Biochemist: The target is a RelE/ParE family toxin from a type II toxin-antitoxin system, and the binder is a 92-residue minibinder.

Target sequence: MFFYKTPAGNEPVRNWLKVLPPEEKKSIGEDIKAVEMSWPIGLPLVRKMDAELWEVRTDLPNKISRVVFTVWKGFMVLLHGIMKKSQKTPQEDLELAKKRRNAVRRGGATDEE

Starting binder: NKKLKKLAKEIKIVFDKIEELYNKGKTESKEFKKLLEKFAKLSRKFGKELGDENLDWFYKNYEKNPFFYPSEESLKILIHIFEKLKKLAKSQ

Structure prediction before any mutation:
Amino acid sequence: MFFYKTPAGNEPVRNWLKVLPPEEKKSIGEDIKAVEMSWPIGLPLVRKMDAELWEVRTDLPNKISRVVFTVWKGFMVLLHGIMKKSQKTPQEDLELAKKRRNAVRRGGATDEE
Amino acid sequence: NKKLKKLAKEIKIVFDKIEELYNKGKTESKEFKKLLEKFAKLSRKFGKELGDENLDWFYKNYEKNPFFYPSEESLKILIHIFEKLKKLAKSQ
């Protein structure tokens, strides 16, 4: 398992996890690790979002965490963390995750710092 | 692929044994823990043999595989498997 790195070397998902309440960080981390232990068998925790794009869903009190990932050379690469109340999947979060997926799987770089 | 079919059969056997112990309430036994570890190991081996390029196909077609689009009963077992795998993740 890897964290996606921006061209500047920042790791958005690692940084996102660091600012979460400890209980939420722990629950999310445990779910991601459980998925990694049994990948590609990831139901019910994993949902497919798009080509080469999946998410780990973690139930939290009154909200759902979503950690979007792709797979590269058999490794999970964590792309984007989402904490939303709305059932509406924000198009901006999906497009960001697709850009990062493309950078990991197909080469190139994002314009992120 | 002949290796993928063999691995899928091995995973099914392990899953059936997990289900048997689950139905008997024997989820805290050493045997159950060993079966969980074997399930995880076989699943990872299946993923390595499948390859990254076939993951989209795998998830698109998982309805046709009882492990990956399970009945209501099998889904309950999968939920329990993941709850126990989370406990194993903590111990590591």

Where is the site?

Structural biologist: It spans the target's helix from E30 to S38, the loop from W39 to L45, and strands and turns including K48, W54 and V71. All structures and binding changes here are computed, not measured. Each round modifies the best design so far, the parent.

Biochemist: Binder D56 salt-bridges to target K48 and touches A51 and E52, while binder L75 grazes P44. Are D to N at position 56 and L to R at position 75 likely to harm binding?

Structural biologist: Yes, likely very harmful. No reliable pose emerges. Losing the charge that pairs with K48 may matter, but the replacements can't be judged separately.

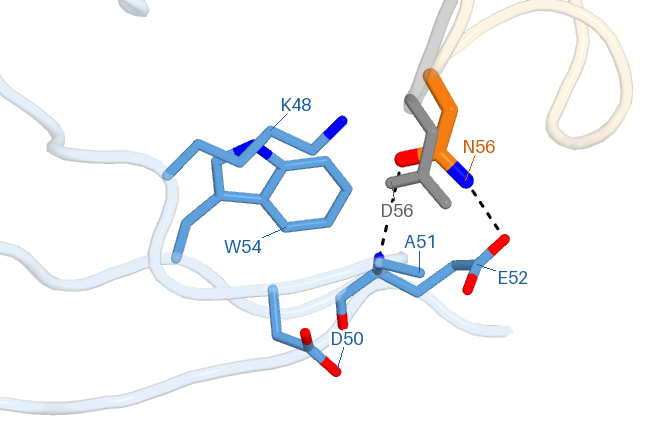
D to N at position 56 near target K48, A51 and E52, with the old side chain gray, the new one orange and target residues blue. In every panel, a dashed line is a polar contact in that particular model; a bond that most other predictions lack is treated as absent in the text.

Biochemist: Binder S43 hydrogen-bonds to the backbone of target S38, and both S43 and F68 touch target I41. True or false: with S to W at position 43 and F to M at position 68, predicted binding weakens.

Structural biologist: True, by a lot. The binder has no convincing placement. Tryptophan may be too large for serine's spot, though methionine could contribute.

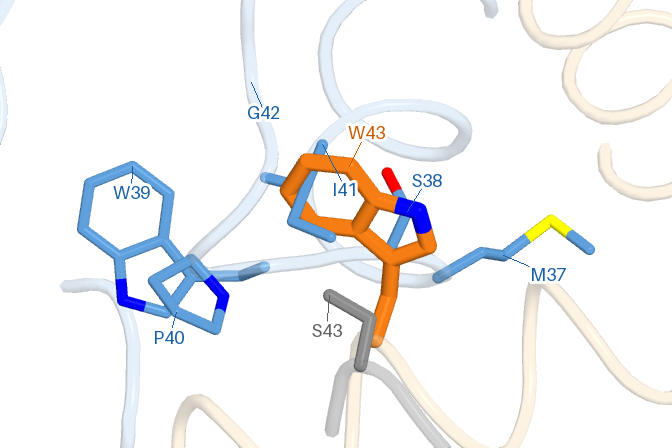
S to W at position 43, laid onto the parent's pose, near target S38 and I41.

Biochemist: Binder Y59 lies against target W39, V46, K48 and W54, hydrogen-bonding to the backbones of P40 and G42. Evaluate Y to W at position 59: better, worse or equivalent?

Structural biologist: A better binder, as predicted, and the new parent. Tryptophan trades the G42 hydrogen bond for packing against G42 and L43 and keeps the rest, although binder K90 leaves target E30. The larger ring probably fills this mostly hydrophobic pocket more fully.

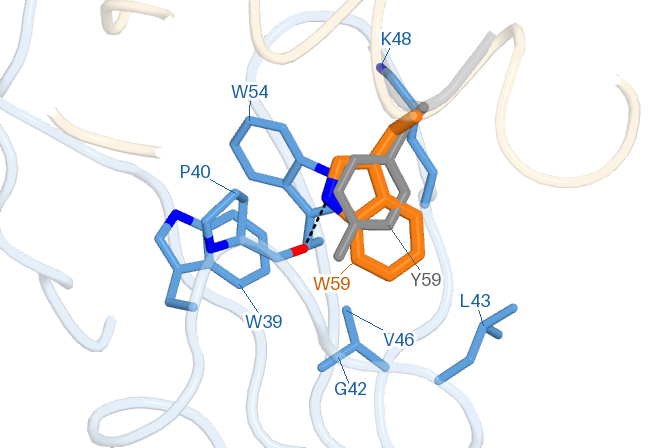
Y to W at position 59 among target W39, L43, V46 and W54.

Biochemist: Binder R44 touches target M37 and hydrogen-bonds to its backbone; binder L50 has no consistent partner. If I introduce R to Q at position 44 and L to T at position 50, does binding go down?

Structural biologist: Yes, it is predicted to drop sharply. With no trustworthy pose, contacts can't show which replacement is responsible.

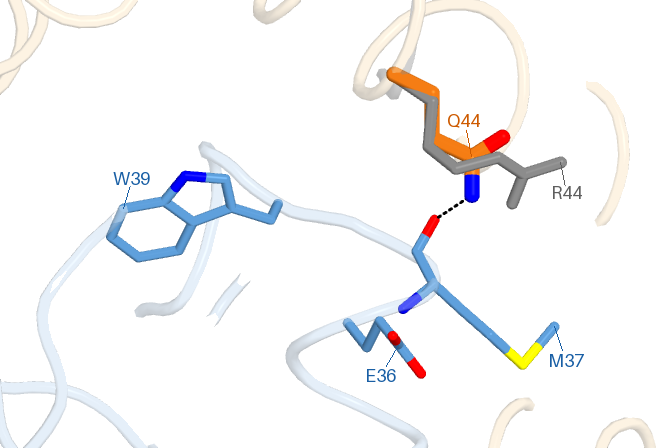
R to Q at position 44 near target E36, M37 and W39.

Biochemist: Binder F58 rests on target P40, and binder F82 on A34, V35, S38 and G42 through L45. Would F to Y at position 58 with F to I at position 82 be a gain or a loss?

Structural biologist: A large predicted loss. Tyrosine still meets P40, but isoleucine reaches only P44 and L45, while binder K86 picks up A34. The reduced packing may hurt, though either replacement could be the cause.

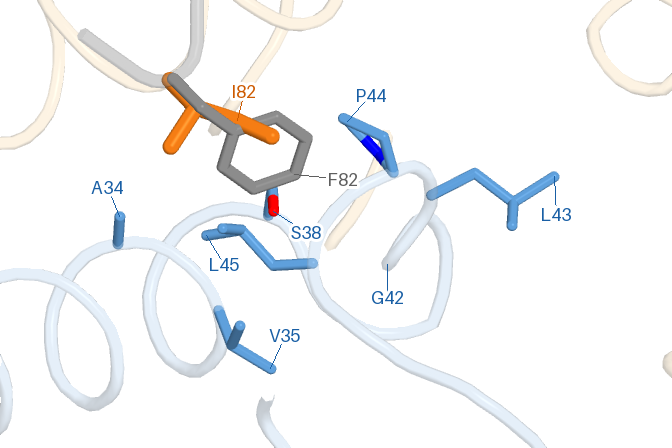
F to I at position 82 near target A34, P44 and L45.

Biochemist: Binder L50 makes no lasting target contact. Sort L to E at position 50: stronger, weaker or no change?

Structural biologist: Much weaker, in the prediction. Glutamate finds no partner either, yet binder L55 loses target W39 and binder D56 stops packing against K48. Perhaps leucine helps position the neighboring binder helix.

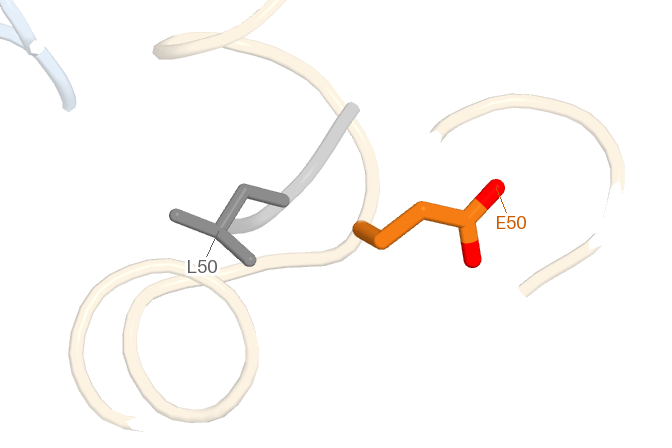
L to E at position 50, with the parent laid onto the new pose and no target residue close enough to draw.

Biochemist: Binder F68 touches target I41, and binder K90 has no stable contact. Are F to P at position 68 and K to R at position 90 likely to be harmful?

Structural biologist: No, likely beneficial, and both enter the parent. Proline gives up I41, while arginine forms a salt bridge with target E30. That bridge could explain the gain, but so could proline stiffening the binder's loop.

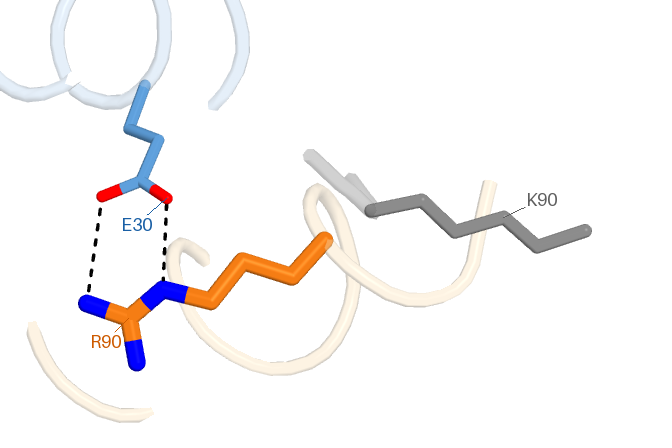
K to R at position 90 beside target E30.

Biochemist: Binder K86 touches target E30 and salt-bridges to D31. True or false: with K to E at position 86, the binder falls behind the parent.

Structural biologist: True, far behind in predicted binding. No dependable pose remains, plausibly because glutamate faces two acidic residues and is repelled.

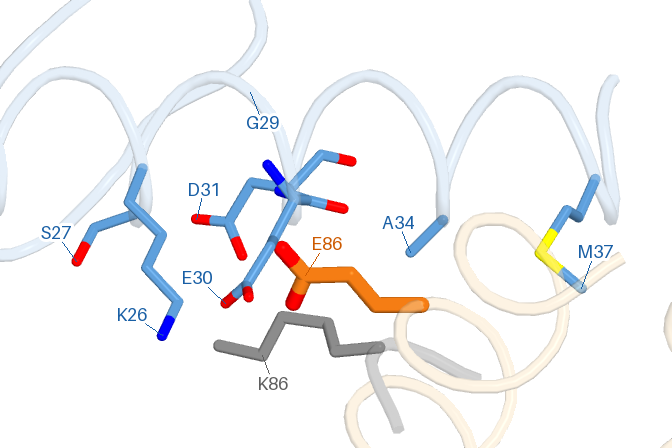
K to E at position 86, laid onto the parent's pose, near target E30 and D31.

Biochemist: Binder F82 covers target A34, V35 and G42 through L45. How does F to K at position 82 compare?

Structural biologist: It is a worse binder, as modelled. Lysine hydrogen-bonds to target S38 and the I41 backbone, but packs only against G42 and L45. Those bonds apparently don't replace a ring's broad hydrophobic contact.

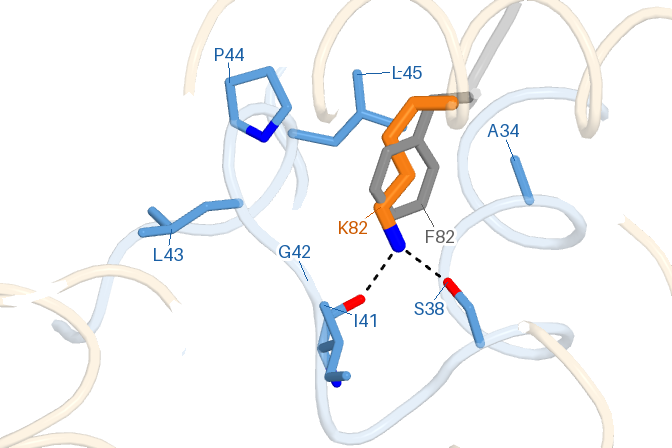
F to K at position 82 near target S38, I41, G42 and L45.

Biochemist: Binder F58 sits against target P40. If I introduce F to Y at position 58 alone, does binding go down?

Structural biologist: Yes, the predicted drop is steep. Tyrosine retains P40, so the contacts don't explain it. The added hydroxyl may be awkward to bury.

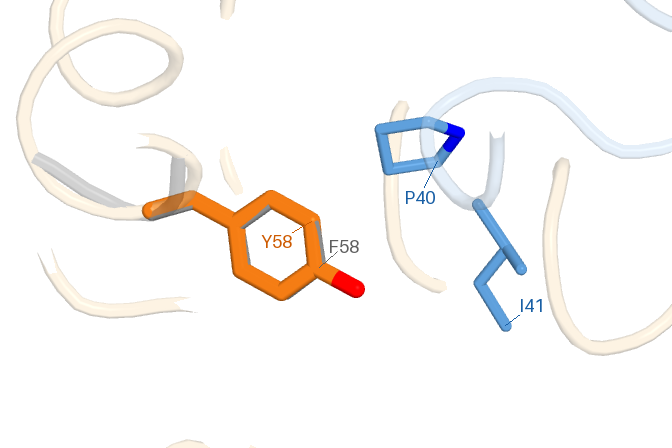
F to Y at position 58 near target P40 and I41.

Biochemist: Binder R44 holds target M37, and binder L75 now just brushes L43. Gain or loss for R to Q at position 44 with L to Y at position 75?

Structural biologist: A predicted loss. Glutamine preserves the M37 contacts, tyrosine meets target P44, and binder F46 gains P40, but binder S43 loses I41. The cause is unclear.

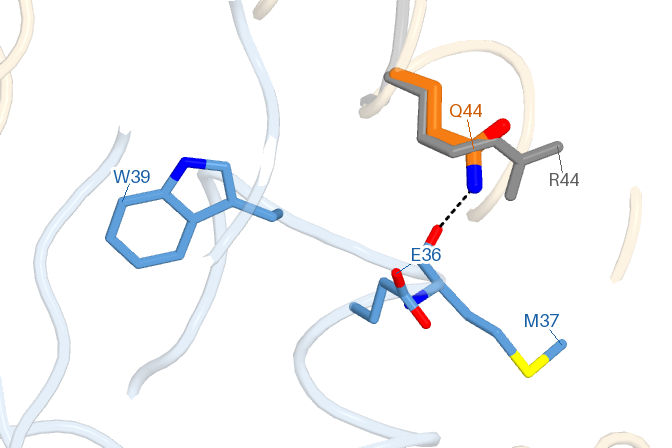
R to Q at position 44 beside target M37 and W39.

Biochemist: Binder I79 contacts target P44, and binder L88 contacts M37. Which bin for I to L at position 79 with L to E at position 88: stronger, weaker or unchanged?

Structural biologist: Weaker, by prediction. Leucine keeps P44, but glutamate leaves M37 and binder F82 loses V35. A charge probably suits methionine poorly, though neither replacement is isolated.

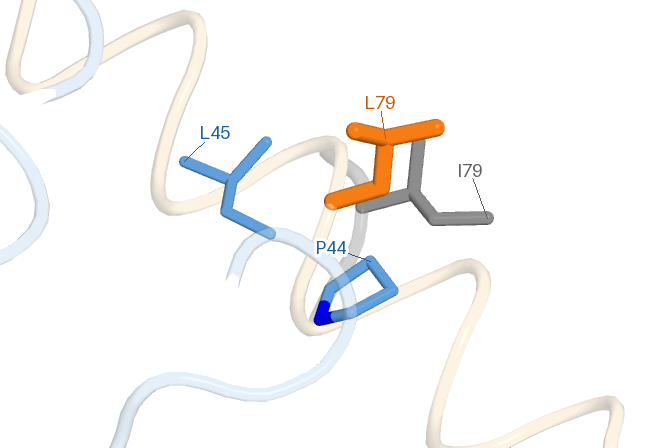
I to L at position 79 near target P44 and L45.

Biochemist: Binder F58 meets target P40, and F82 spans the patch from A34 to L45. Are F to M at position 58 and F to E at position 82 likely to do harm?

Structural biologist: Yes, likely severe harm. The pose becomes uncertain. Removing both rings and putting a charge against a hydrophobic patch may each contribute.

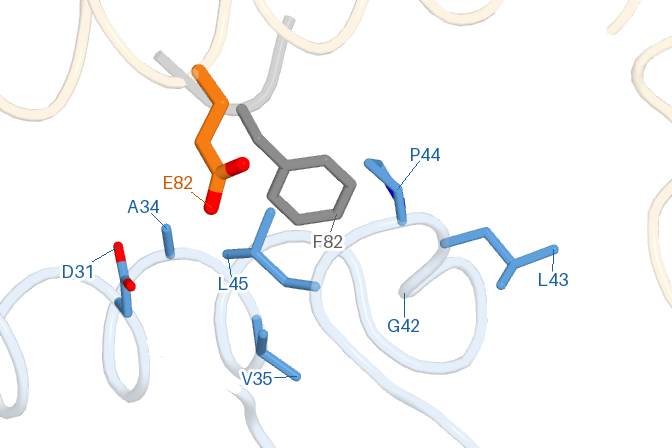
F to E at position 82, laid onto the parent's pose, near target A34, P44 and L45.

Biochemist: Binder A40 skims target M37 and S38; binder Y62 touches I41 and L43 and hydrogen-bonds to the L43 backbone. True or false: A to L at position 40 with Y to G at position 62 weakens binding.

Structural biologist: True, predicted binding is far weaker. Leucine packs against M37 and S38, and binder L85 gains M37, but glycine contacts nothing. Binder S43 loses its packing and R44 its hydrogen bond. Crowding at 40 and a gap at 62 are both plausible.

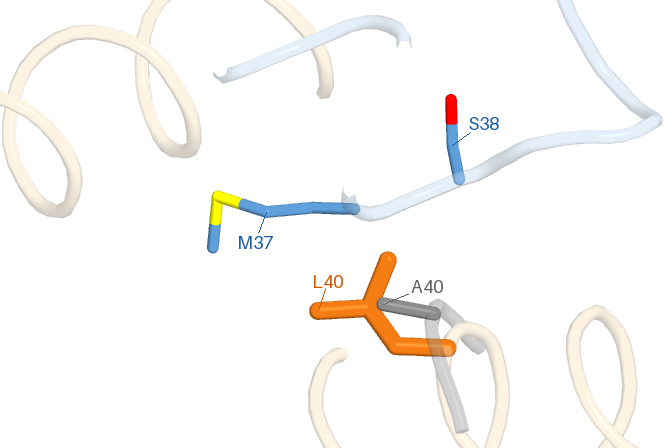
A to L at position 40 beside target M37 and S38.

Biochemist: Binder L55 nestles against target W39, W54 and V71, while Y62 holds I41 and L43. Evaluate L to W at position 55 with Y to L at position 62.

Structural biologist: A much worse binder, computationally. Tryptophan adds target P40, but leucine loses tyrosine's contacts, and binder S43 and D52 lose some of theirs. The extra bulk, the missing tyrosine or both could be responsible.

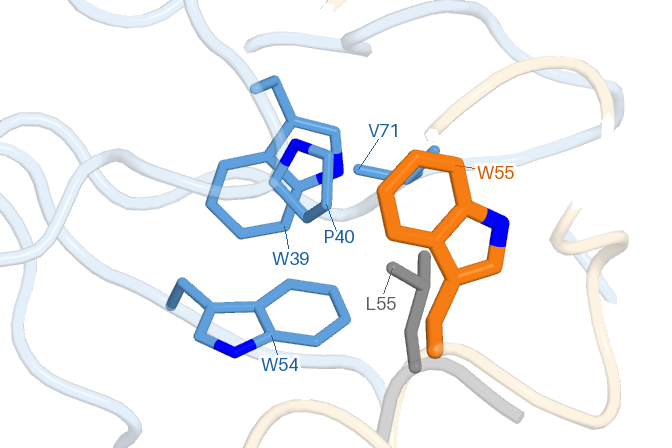
L to W at position 55 among target W39, P40, W54 and V71.

Biochemist: Binder S43 hydrogen-bonds to the backbone of target S38, and binder D52 to those of K73 and G74. With S to N at position 43 and D to Q at position 52, does binding fall?

Structural biologist: Yes, a large fall is predicted. Asparagine retains only I41, and glutamine bonds to the V71 and K73 backbones instead. Binder F39 also loses target I41. Both positions may need shorter side chains.

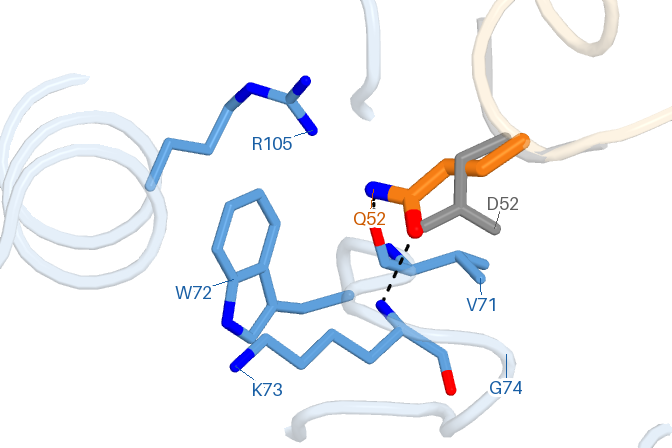
D to Q at position 52 near target V71, W72, K73 and G74.

Biochemist: Binder L55 touches target W39, W54 and V71, and binder A89 touches K33. Would L to Y at position 55 with A to L at position 89 be a gain or a loss?

Structural biologist: A heavy predicted loss, although tyrosine adds target P40 and leucine adds M37. Binder F82 slips off V35. Either larger residue might disturb the fit.

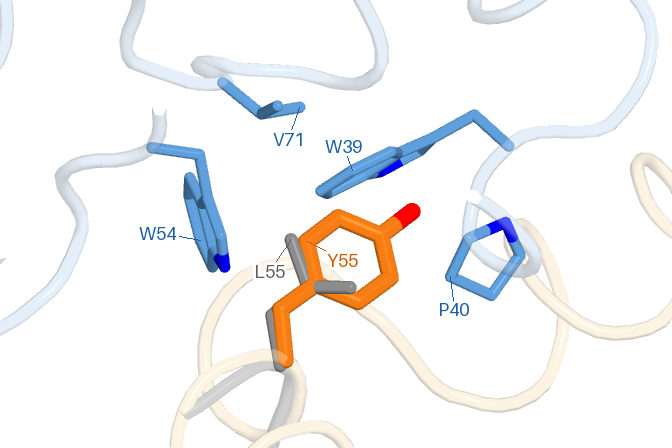
L to Y at position 55 among target W39, P40, W54 and V71.

Biochemist: Binder D56 pairs with target K48, touches A51 and hydrogen-bonds to the backbone of E52, near its negative charge. Sort D to E at position 56: stronger, weaker or unchanged?

Structural biologist: Predicted to be weaker. The salt bridge and hydrogen bond survive, but packing against K48 goes. Aspartate's length seems to matter as well as its charge.

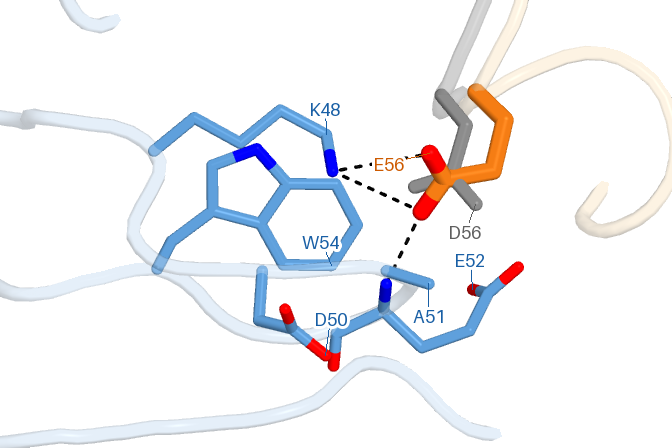
D to E at position 56 near target K48, A51 and E52.

Biochemist: Which design is best overall?

Structural biologist: The one carrying Y to W at position 59, F to P at position 68 and K to R at position 90. It has a confident modelled interface and is predicted to bind far better than the start.

Final binder: NKKLKKLAKEIKIVFDKIEELYNKGKTESKEFKKLLEKFAKLSRKFGKELGDENLDWFWKNYEKNPFPYPSEESLKILIHIFEKLKKLARSQ

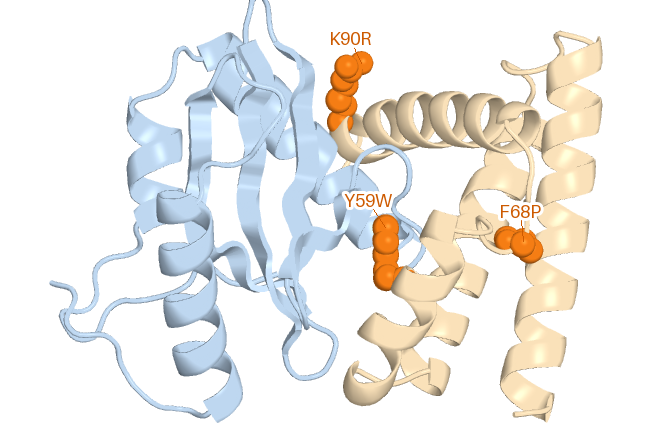
The final complex, with the target pale blue, the binder pale orange and side chains differing from the start as orange spheres.

Biochemist: What does this target want from a binder?

Structural biologist: The predictions favor aromatic binder residues around the target's W39 to L45 loop: tryptophan at 59 and phenylalanine at 58 and 82. They also favor aspartate at 56 facing target K48, lysine at 86 facing D31, and leucine at 50 despite its lack of direct contact.

Evidence from paired replacements is less certain. It supports arginine at 90 facing target E30 together with proline at 68, short polar residues at 43 and 52, leucine at 55 and 88, and tyrosine at 62.

The predictions argue against acids at binder positions 50 and 86, a charge at 82, a hydroxyl at 58 and a longer acid at 56. Extra bulk at 40, 43, 55 or 89 is also suspect, even where it adds contacts.